The binder covered a surface of strands and loops on a DUF3299 domain-containing protein from Maritimibacter. A largely hydrophobic stretch ran through the middle, with acidic side chains toward the edges. All structures and outcomes here were computed, with effects on binding inferred from models of the complex and never measured.

Target sequence: MRSTSLLALAAFAVPTTPLWANDDPWALLAAIEVDEIISDTSYTVKKTYPDAIRNGAQEFRITGYAVPMFPGVAGRDLLLVSDMGDCPFCGQPDHGASLQIQLDEDVLIEESQRISVIGALELVDDPETWQAAILRGARIADL

Starting binder, a helical miniprotein of 63 residues: QPRIEEKMRAFLRRYRRFIRRYAGGDPRKKERLLRYAERWFRYRFKGPRARRRVFREFLAELQ

Here is the predicted structure of the unmutated complex.
């Protein structure tokens, strides 16, 4: 009577560290390098994207404070900002602290309302624009 | 260059129609909407010389 050591290969799914802690949406956007080349006769922008979003993303989730394009009416165009600071409408948006959102339907969104959205992150490689990314086909998601 | 300024003006023409409809004659609503327009305009467009010039044209047209 001999007991053999059995291989207890417990295939425990070790919970992987959530990648969202290392792939903060605002940190990804802030990692986009935007080099503005300004002369008397031209304005050109070179953009370099981190690998995680070098081809955009289909289901990009991001939470921030809303700045509707046309406040007071239902619409689908808004700017999402990461920080409410002293005044969410007083600062200058930059590429890493704000993101234009195009919702797939008109929604009445209040100024400074905190919302989560999910949509297709598209890279804007147009050299005539400072804008580096936009979220299209977006919908409001639960926080 | 001329193409980007045309885009700037088209955006601001859309915003001028919105301000006329939404603010009516209320100067406080108009001022609030002008700050909103400027924020969006600065986000959408860079090139501070052209942007500043085109925005001043827009303000003058609203007087």
């Amino acid at each position: 009577m001999r007991s053999t050591s059995l291989l207890a290969l417990a295939a425990f799914a070790v919970p992987t560290t959530p990648l969202w802690a290392n792939d903060d949406p605002w940190a990804l956007l802030a990692a986009i390098e935007v080099d503005e080349i300004i002369s008397d006769t031209s304005y050109t922008v070179k953009k370099t994207y981190p690998d995680a979003i070098r081809n955009g993303a289909q289901e990009f989730r991001i939470t921030g404070y809303a700045v509707p394009m046309f406040p007071g009416v239902a619409g689908r165009d808004l700017l999402l900002v990461s920080d409410m600071g002293d005044c969410p409408f007083c600062g200058q948006p930059d590429h890493g602290a704000s993101l234009q959102i195009q919702l797939d339907e008109d929604v009445l969104i209040e100024e400074s309302q905190r919302i989560s959205v999910i949509g297709a992150l598209e890279l804007v490689d147009d050299p005539e624009t400072w804008q580096a990314a936009i979220l299209r086909g977006a919908r409001i998601a639960d926080l | 260059q001329p193409r980007i300024e045309e885009k700037m003006r088209a955006f601001l023409r859309r915003y001028r129609r919105f301000i006329r409809r939404y603010a009516g004659g209320d100067p406080r609503k108009k001022e609030r909407l002008l700050r909103y327009a400027e924020r969006w305009f600065r986000y959408r467009f860079k090139g501070p010389r052209a942007r500043r010039r085109v925005f001043r044209e827009f303000l003058a047209e609203l007087q």

The binder's first helix lay along target M69, F70, P71 and V73 and reached target E128. Its second helix crossed target V67, L79, F89, Q100 and W130. All edits below are to the binder, and target residues are marked as such.

## Trial 1: Q1T, W40I, K46Y

Together, Q1T, W40I and K46Y had a strongly negative predicted effect. No reliable binding pose emerged. W40, on the second helix, had hydrogen bonded to the backbone of target V67 and P68 while nestling against target M69, L78 and L79. Isoleucine is smaller and has no side-chain donor, making it a plausible cause. N-terminal Q1 had only grazed the target and loop residue K46 had rested on target W130, but neither edit could be cleared.

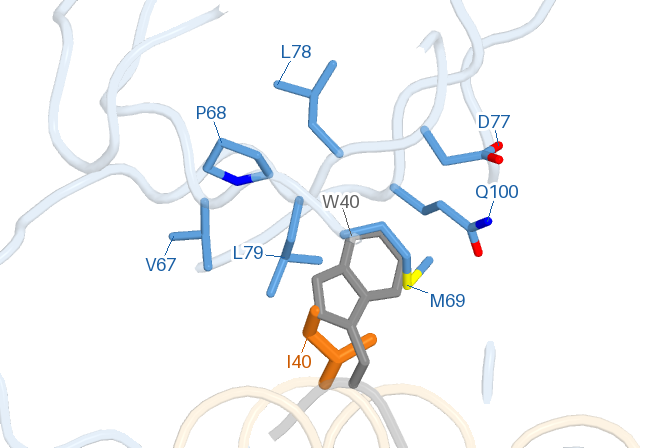
W40I beside target V67, P68, M69 and L79, with the old side chain gray, the new one orange and target residues blue. Throughout, dashed lines are the polar contacts of just the one model drawn; a bond that most other predictions lack is treated as absent in the text.

## Trial 2: R14Y, Y15L, F18M

R14Y, Y15L and F18M, all on the first helix, gave what was expected to be a weaker binder. Y14 traded target F70 for target M69 and a hydrogen bond to target D77. Leucine, lacking Y15's hydroxyl, lost the bond to the target M69 backbone, and M18 kept target F70 but let go of P71 and V73. The pose shifted too, suggesting that the original rings had helped position the helix.

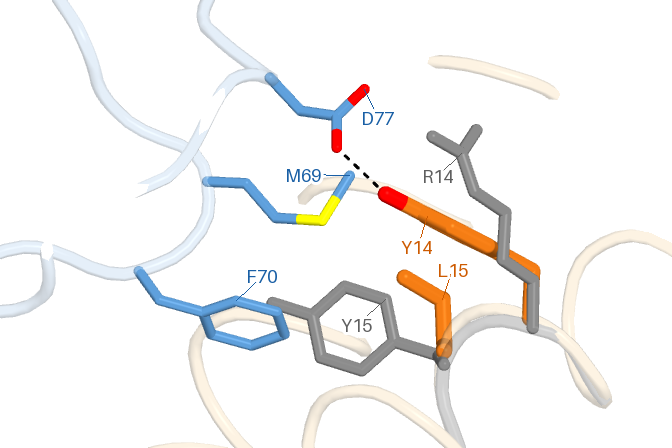
R14Y and Y15L near target M69, F70 and D77, with the old binder laid onto the new pose.

## Trial 3: Y43Q

Y43Q alone was expected to hurt binding. This second-helix tyrosine had packed against target L79, P93, Q100, W130 and Q131 and hydrogen bonded to the target Q100 backbone. Glutamine kept only target L79 and found a hydrogen bond to target S98. A flexible amide apparently could not replace a broad ring that both filled the site and held a hydroxyl in place.

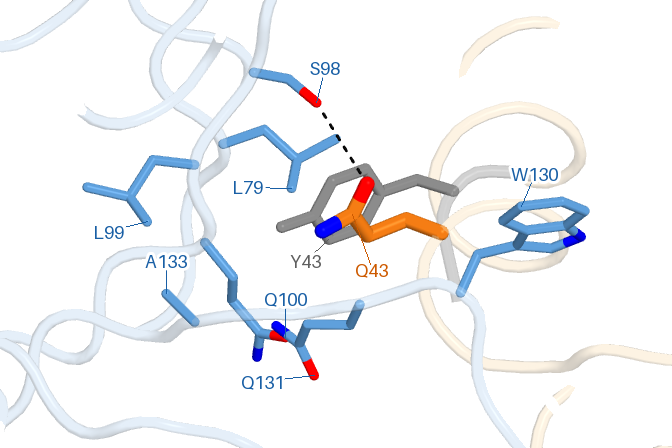
Y43Q among target L79, S98, Q100, W130 and Q131.

## Trial 4: R14K

The predicted effect of R14K was positive, and this variant became the best design so far. Arginine had leaned on target F70, whereas lysine hardly reached it, so the local contacts did not explain the gain. Further along the first helix, K7 picked up a salt bridge to target D126, which may have contributed.

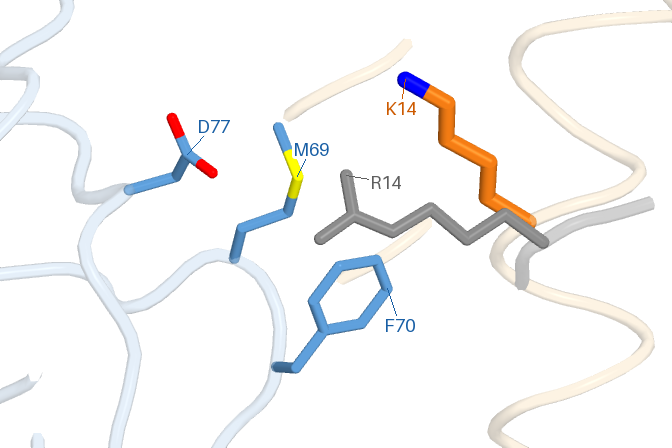
R14K near target M69, F70 and D77.

## Trial 5: I4V

I4V was expected to leave binding about the same and was not kept. Both side chains packed against target Y43 from the start of the first helix, so isoleucine's extra carbon seemed dispensable.

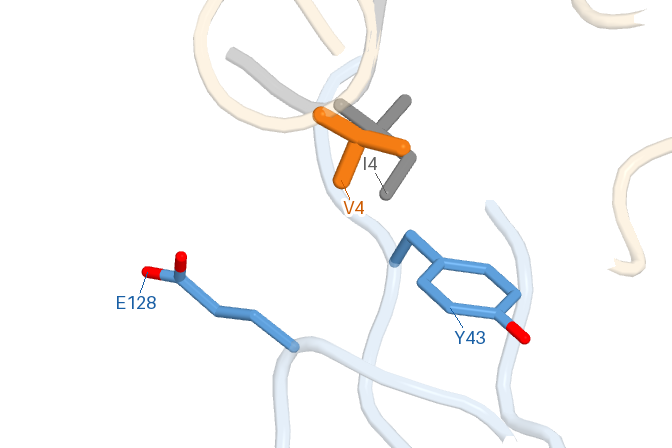
I4V beside target Y43 and E128.

## Trial 6: F18W, R39N, R42V

The combination of F18W, R39N and R42V had a negative predicted effect. W18 hydrogen bonded to the target P71 backbone but lost target V73. On the second helix, N39 touched target F89 where arginine had reached L79, and the short V42 gave up R42's contact with target F89. Binder W40 also lost its bond to target V67. The damage was too scattered to assign to one edit.

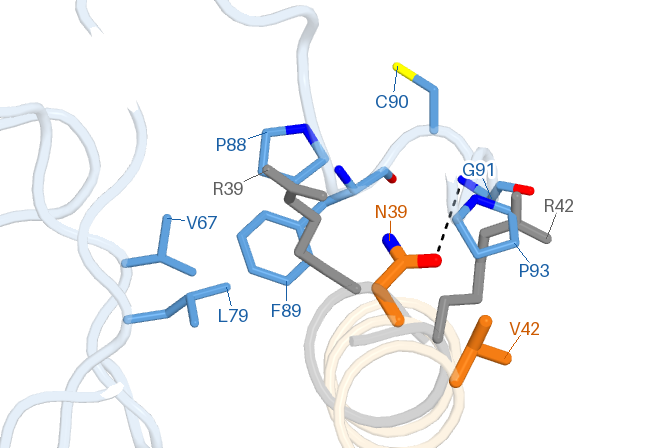
R39N and R42V near target L79, P88, F89 and P93.

## Trial 7: R3V, F11H, F18V

With R3V, F11H and F18V, the design was expected to be a much weaker binder. It could not be placed on the target with confidence. Valine removed the charge that R3 had paired with target E128, histidine made the partner of target M69 more polar, and V18 lacked the ring that had spanned target F70, P71 and V73. Several footholds of the first helix had probably weakened at once.

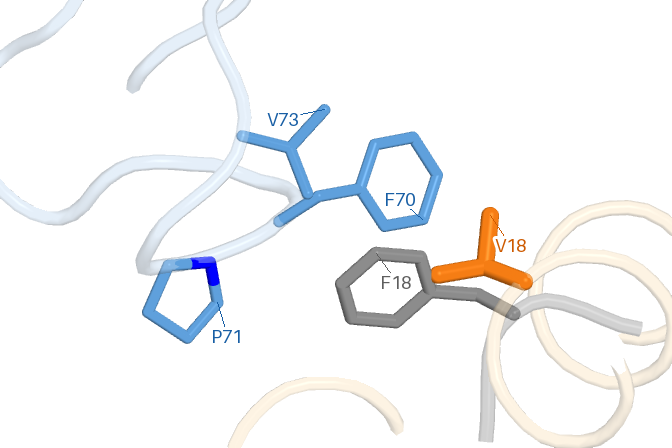
F18V beside target F70, P71 and V73.

## Trial 8: R3M

R3M made little predicted difference and was set aside. Uncharged methionine lost the salt bridge to target E128 and only brushed that residue. The bridge therefore seemed expendable, perhaps because binder K7 also paired with target E128, and its loss alone was unlikely to explain trial 7.

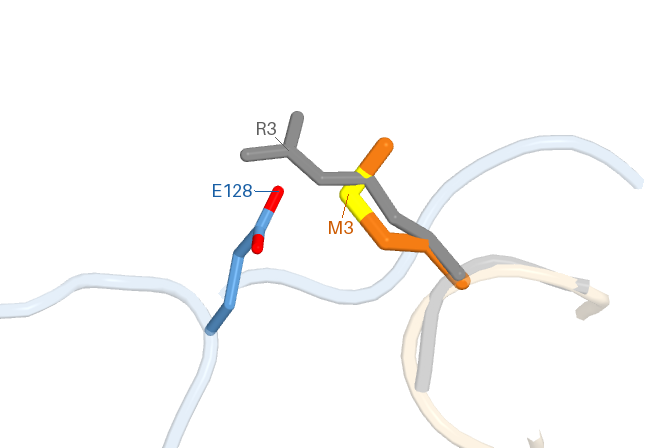
R3M next to target E128.

## Trial 9: R52I

R52I was expected neither to help nor to hurt, and it was not adopted. The position lay on the third helix, where neither arginine nor isoleucine made lasting contact with the target.

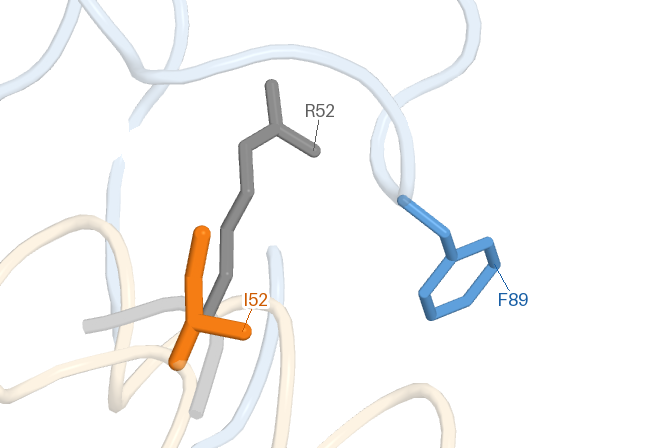
R52I shown with target F89.

## Trial 10: K46R

The predicted effect of K46R was roughly neutral, so lysine stayed. Arginine kept target W130, exchanged target P93 for target Y43 and formed a salt bridge with target E36. Exposed charge pairs often gain little because water competes for both partners, which may have applied at this loop.

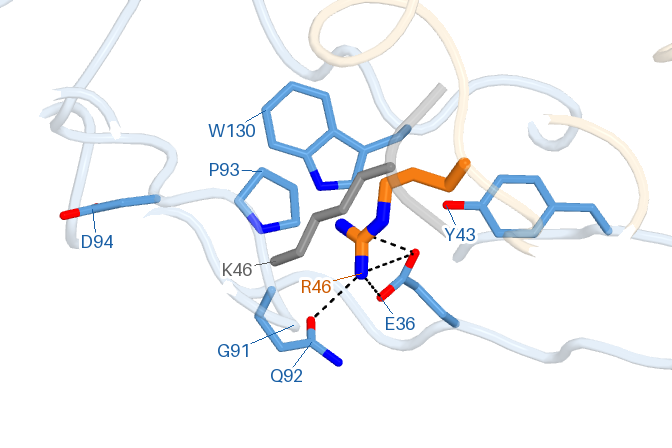
K46R among target E36, Y43, P93 and W130.

## Trial 11: F11D, L33Y, W40E

F11D, L33Y and W40E were expected to hurt binding severely. The model offered no dependable pose. Acids replaced the rings that had covered target M69 and L79, and a bulkier tyrosine replaced the second-helix leucine on target P71. Burying charge is costly, and E40 would also have faced target D77, though the separate contributions remained unknown.

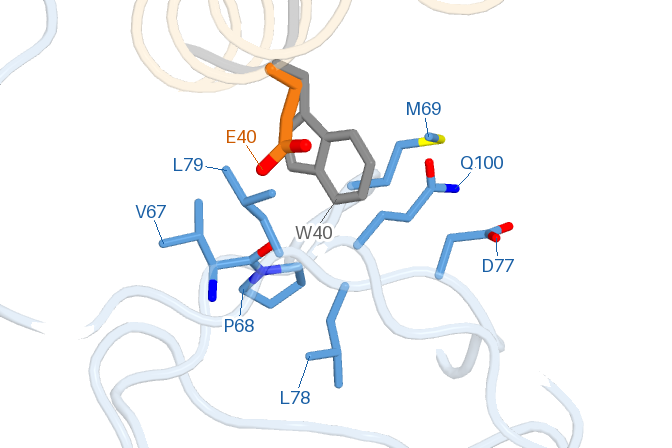
W40E near target M69, D77 and L79, with the variant laid onto the earlier design's pose.

## Trial 12: K7Y, F18S, G47S

K7Y, F18S and G47S produced a large negative predicted effect. Again the pose was uncertain. Tyrosine could not reproduce K7's salt bridges to target D126 and E128, and serine offered little surface to the hydrophobic target F70, P71 and V73. Loop residue G47 had only skimmed target E36, I38 and Y43, so the first-helix edits were the likelier causes.

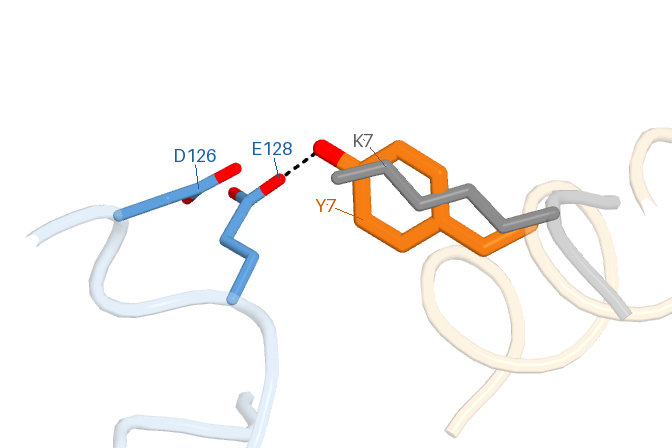
K7Y beside target D126 and E128.

## Trial 13: Q1H, E38I, R44H

Q1H, E38I and R44H left predicted binding essentially unchanged, and none was retained. H1 spread across target T41, S42 and Y43 and hydrogen bonded to the target S42 backbone. Position 38 stayed clear of the target. At the end of the second helix, where R44 had been loosely engaged, H44 used its backbone to bond with target T129 and W130. These added contacts brought no evident net benefit.

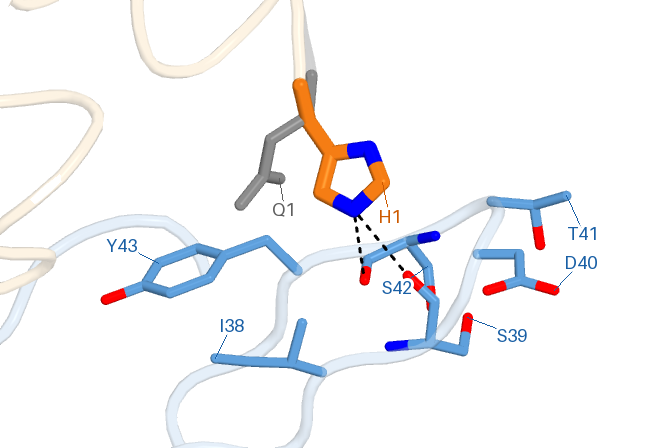
Q1H alongside target T41, S42 and Y43.

## Trial 14: F11I, Y22W, R39Y

A variant carrying F11I, Y22W and R39Y was expected to be a weaker binder. Y39 extended from target L79 onto V67, P88 and F89, and W22 sat on target V73 as tyrosine had. However, I11 nearly lost target M69, binder R3 left target E128, and binder Y36 left target P68. Whatever the ring at 39 added may have been outweighed by these losses.

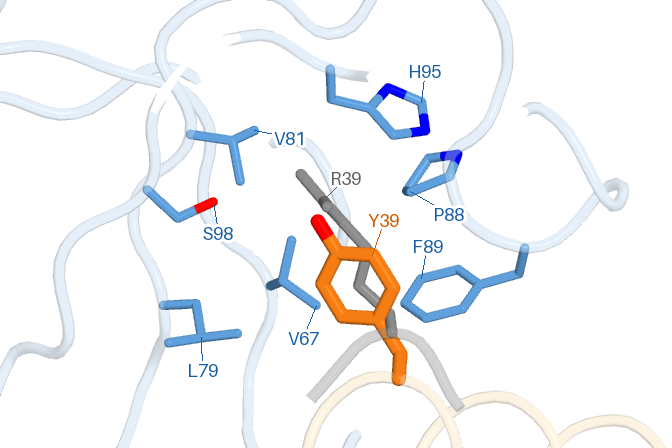
R39Y among target V67, L79, P88 and F89.

## Trial 15: Y22Q, R32Y, W40Q

Y22Q, R32Y and W40Q together were expected to hurt binding. Q22 scarcely touched target V73, and on the second helix Y32 reduced a salt bridge with target E111 to a hydrogen bond. Q40 lost the bonds to the target V67 and P68 backbone and the packing against target L78, L79 and Q100. Glutamine can donate hydrogen bonds, so the size and rigidity of tryptophan probably mattered as well.

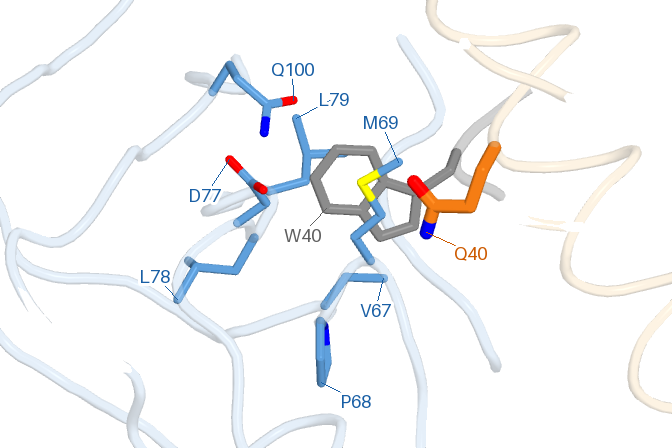
W40Q near target V67, P68, M69 and L79.

## Trial 16: R44H, K46E, P48L

The predicted effect of R44H, K46E and P48L was negligible, and the best design so far stood. H44 again made backbone bonds to target T129 and W130. E46 lost target P93 and mostly withdrew from W130, while L48, at the start of the third helix, packed on target W130 where proline had met target Y43. Leucine may have compensated, but a positive charge at 46 did not appear essential here.

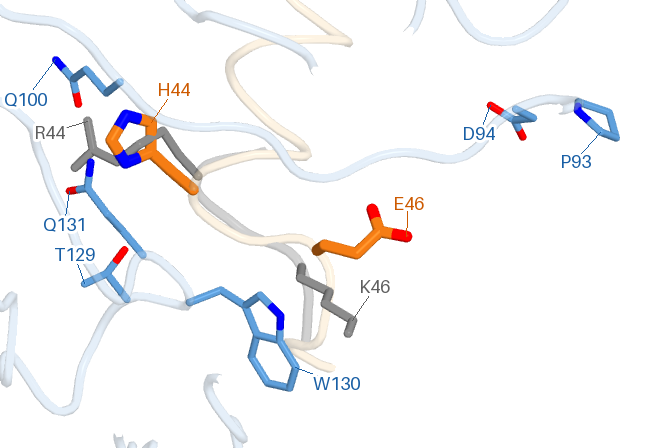
R44H and K46E near target P93, T129, W130 and Q131.

## Trial 17: R39I, R44F, G47A

R39I, R44F and G47A yielded an expected stronger binder, and all were carried forward. I39 lay on target F89 instead of L79. F44 packed against target M69, Q100 and Q131 and formed a backbone bond with target W130. A47 rested on target Y43, its backbone bonding to target E36 and Y43.

Binder W40 lost its bond to target V67, but replacing flexible arginines with hydrophobic side chains plausibly suited this surface. H44 had also bonded to target W130 in trials with no gain, hinting that F44's packing mattered more than that bond, although no edit was isolated.

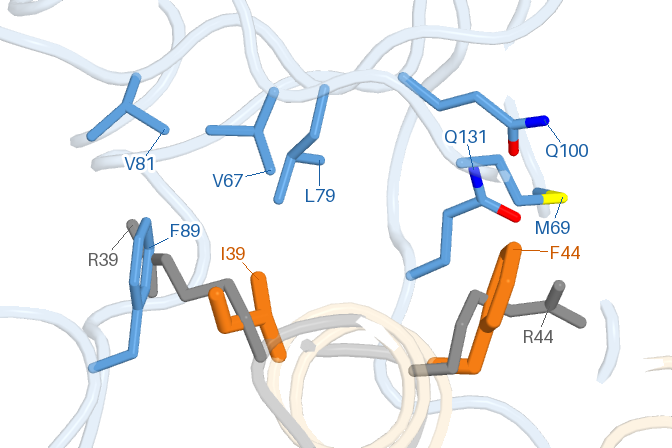
R44F and R39I near target M69, F89, Q100 and Q131.

## Trial 18: K7R, F18Y, Y36V

K7R, F18Y and Y36V were expected to help binding, and they joined the best design so far. R7 preserved the salt bridges to target D126 and E128 and also packed against the latter. Y18 kept phenylalanine's contacts while adding a hydrogen bond to the target P71 backbone. On the second helix, V36 retained target V67 and P71 but lost E111.

Binder W40 regained its bond to target V67, perhaps because its smaller neighbour left it room, while binder F11 lost target M69 and binder F44 lost target Q100. The credit belonged to the edits as a group.

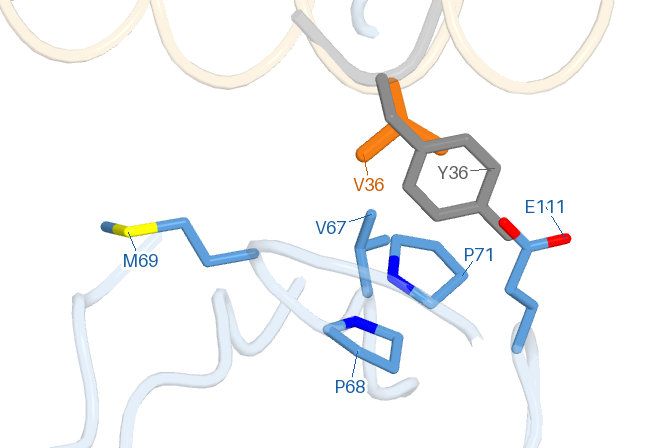
Y36V beside target V67, P71 and E111.

## Trial 19: Y15S, Y18F, K46E

After Y15S, Y18F and K46E, the design was expected to be a far weaker binder. S15 lost both the packing on target M69 and F70 and the bond to the target M69 backbone. F18 kept its packing without the hydrogen bond, and E46 detached from target E36, Q92 and W130. The binder's N-terminus also left target Y43. Since earlier designs had tolerated F18 and E46, Y15S was the leading suspect, though E46 might now have been repelled by target E36.

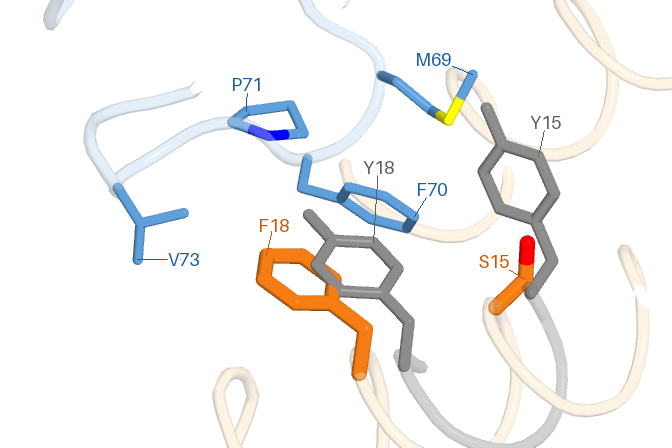
Y18F and Y15S along target M69, F70, P71 and V73.

## What the predictions favored

The best design overall came from trial 18 and carried K7R, R14K, F18Y, Y36V, R39I, R44F and G47A. It had a confidently modelled interface and was expected to be a much stronger binder than the start.

Final sequence: QPRIEERMRAFLRKYRRYIRRYAGGDPRKKERLLRVAEIWFRYFFKAPRARRRVFREFLAELQ

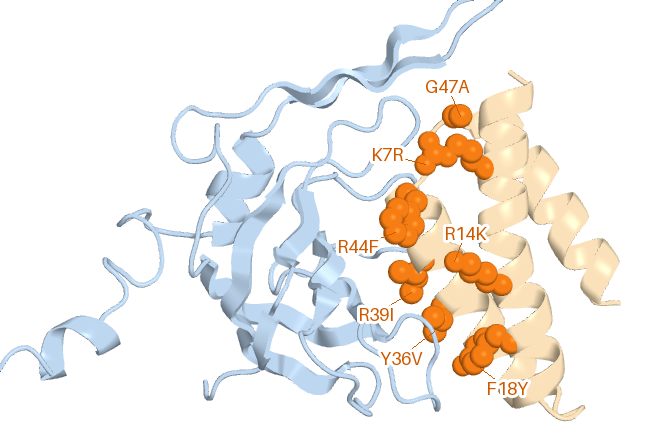
The whole final complex, with the target pale blue, the binder pale orange and side chains that differ from the start as orange spheres.

The predictions favored aromatic side chains that combined packing with hydrogen bonds to the target backbone. Binder W40 served target V67 and P68, binder Y43 served target Q100, and binder Y15 and Y18 followed the target loop from M69 to V73. Only Y43 was tested alone, but every variant replacing W40 or Y15 also fared worse. At 18, the better designs had phenylalanine or tyrosine, while tryptophan and non-aromatic residues appeared only in poorer variants.

Around these anchors, the models favored compact hydrophobic residues at binder 36 and 39, phenylalanine at 44, alanine at 47 and lysine at 14, plus a positive charge at 7 facing target D126 and E128. Apart from lysine 14, these preferences rested on combined edits. The predictions argued against shrinking the anchor rings or putting acids over the hydrophobic centre, and extra contacts at peripheral binder positions such as 1 and 46 offered little expected gain.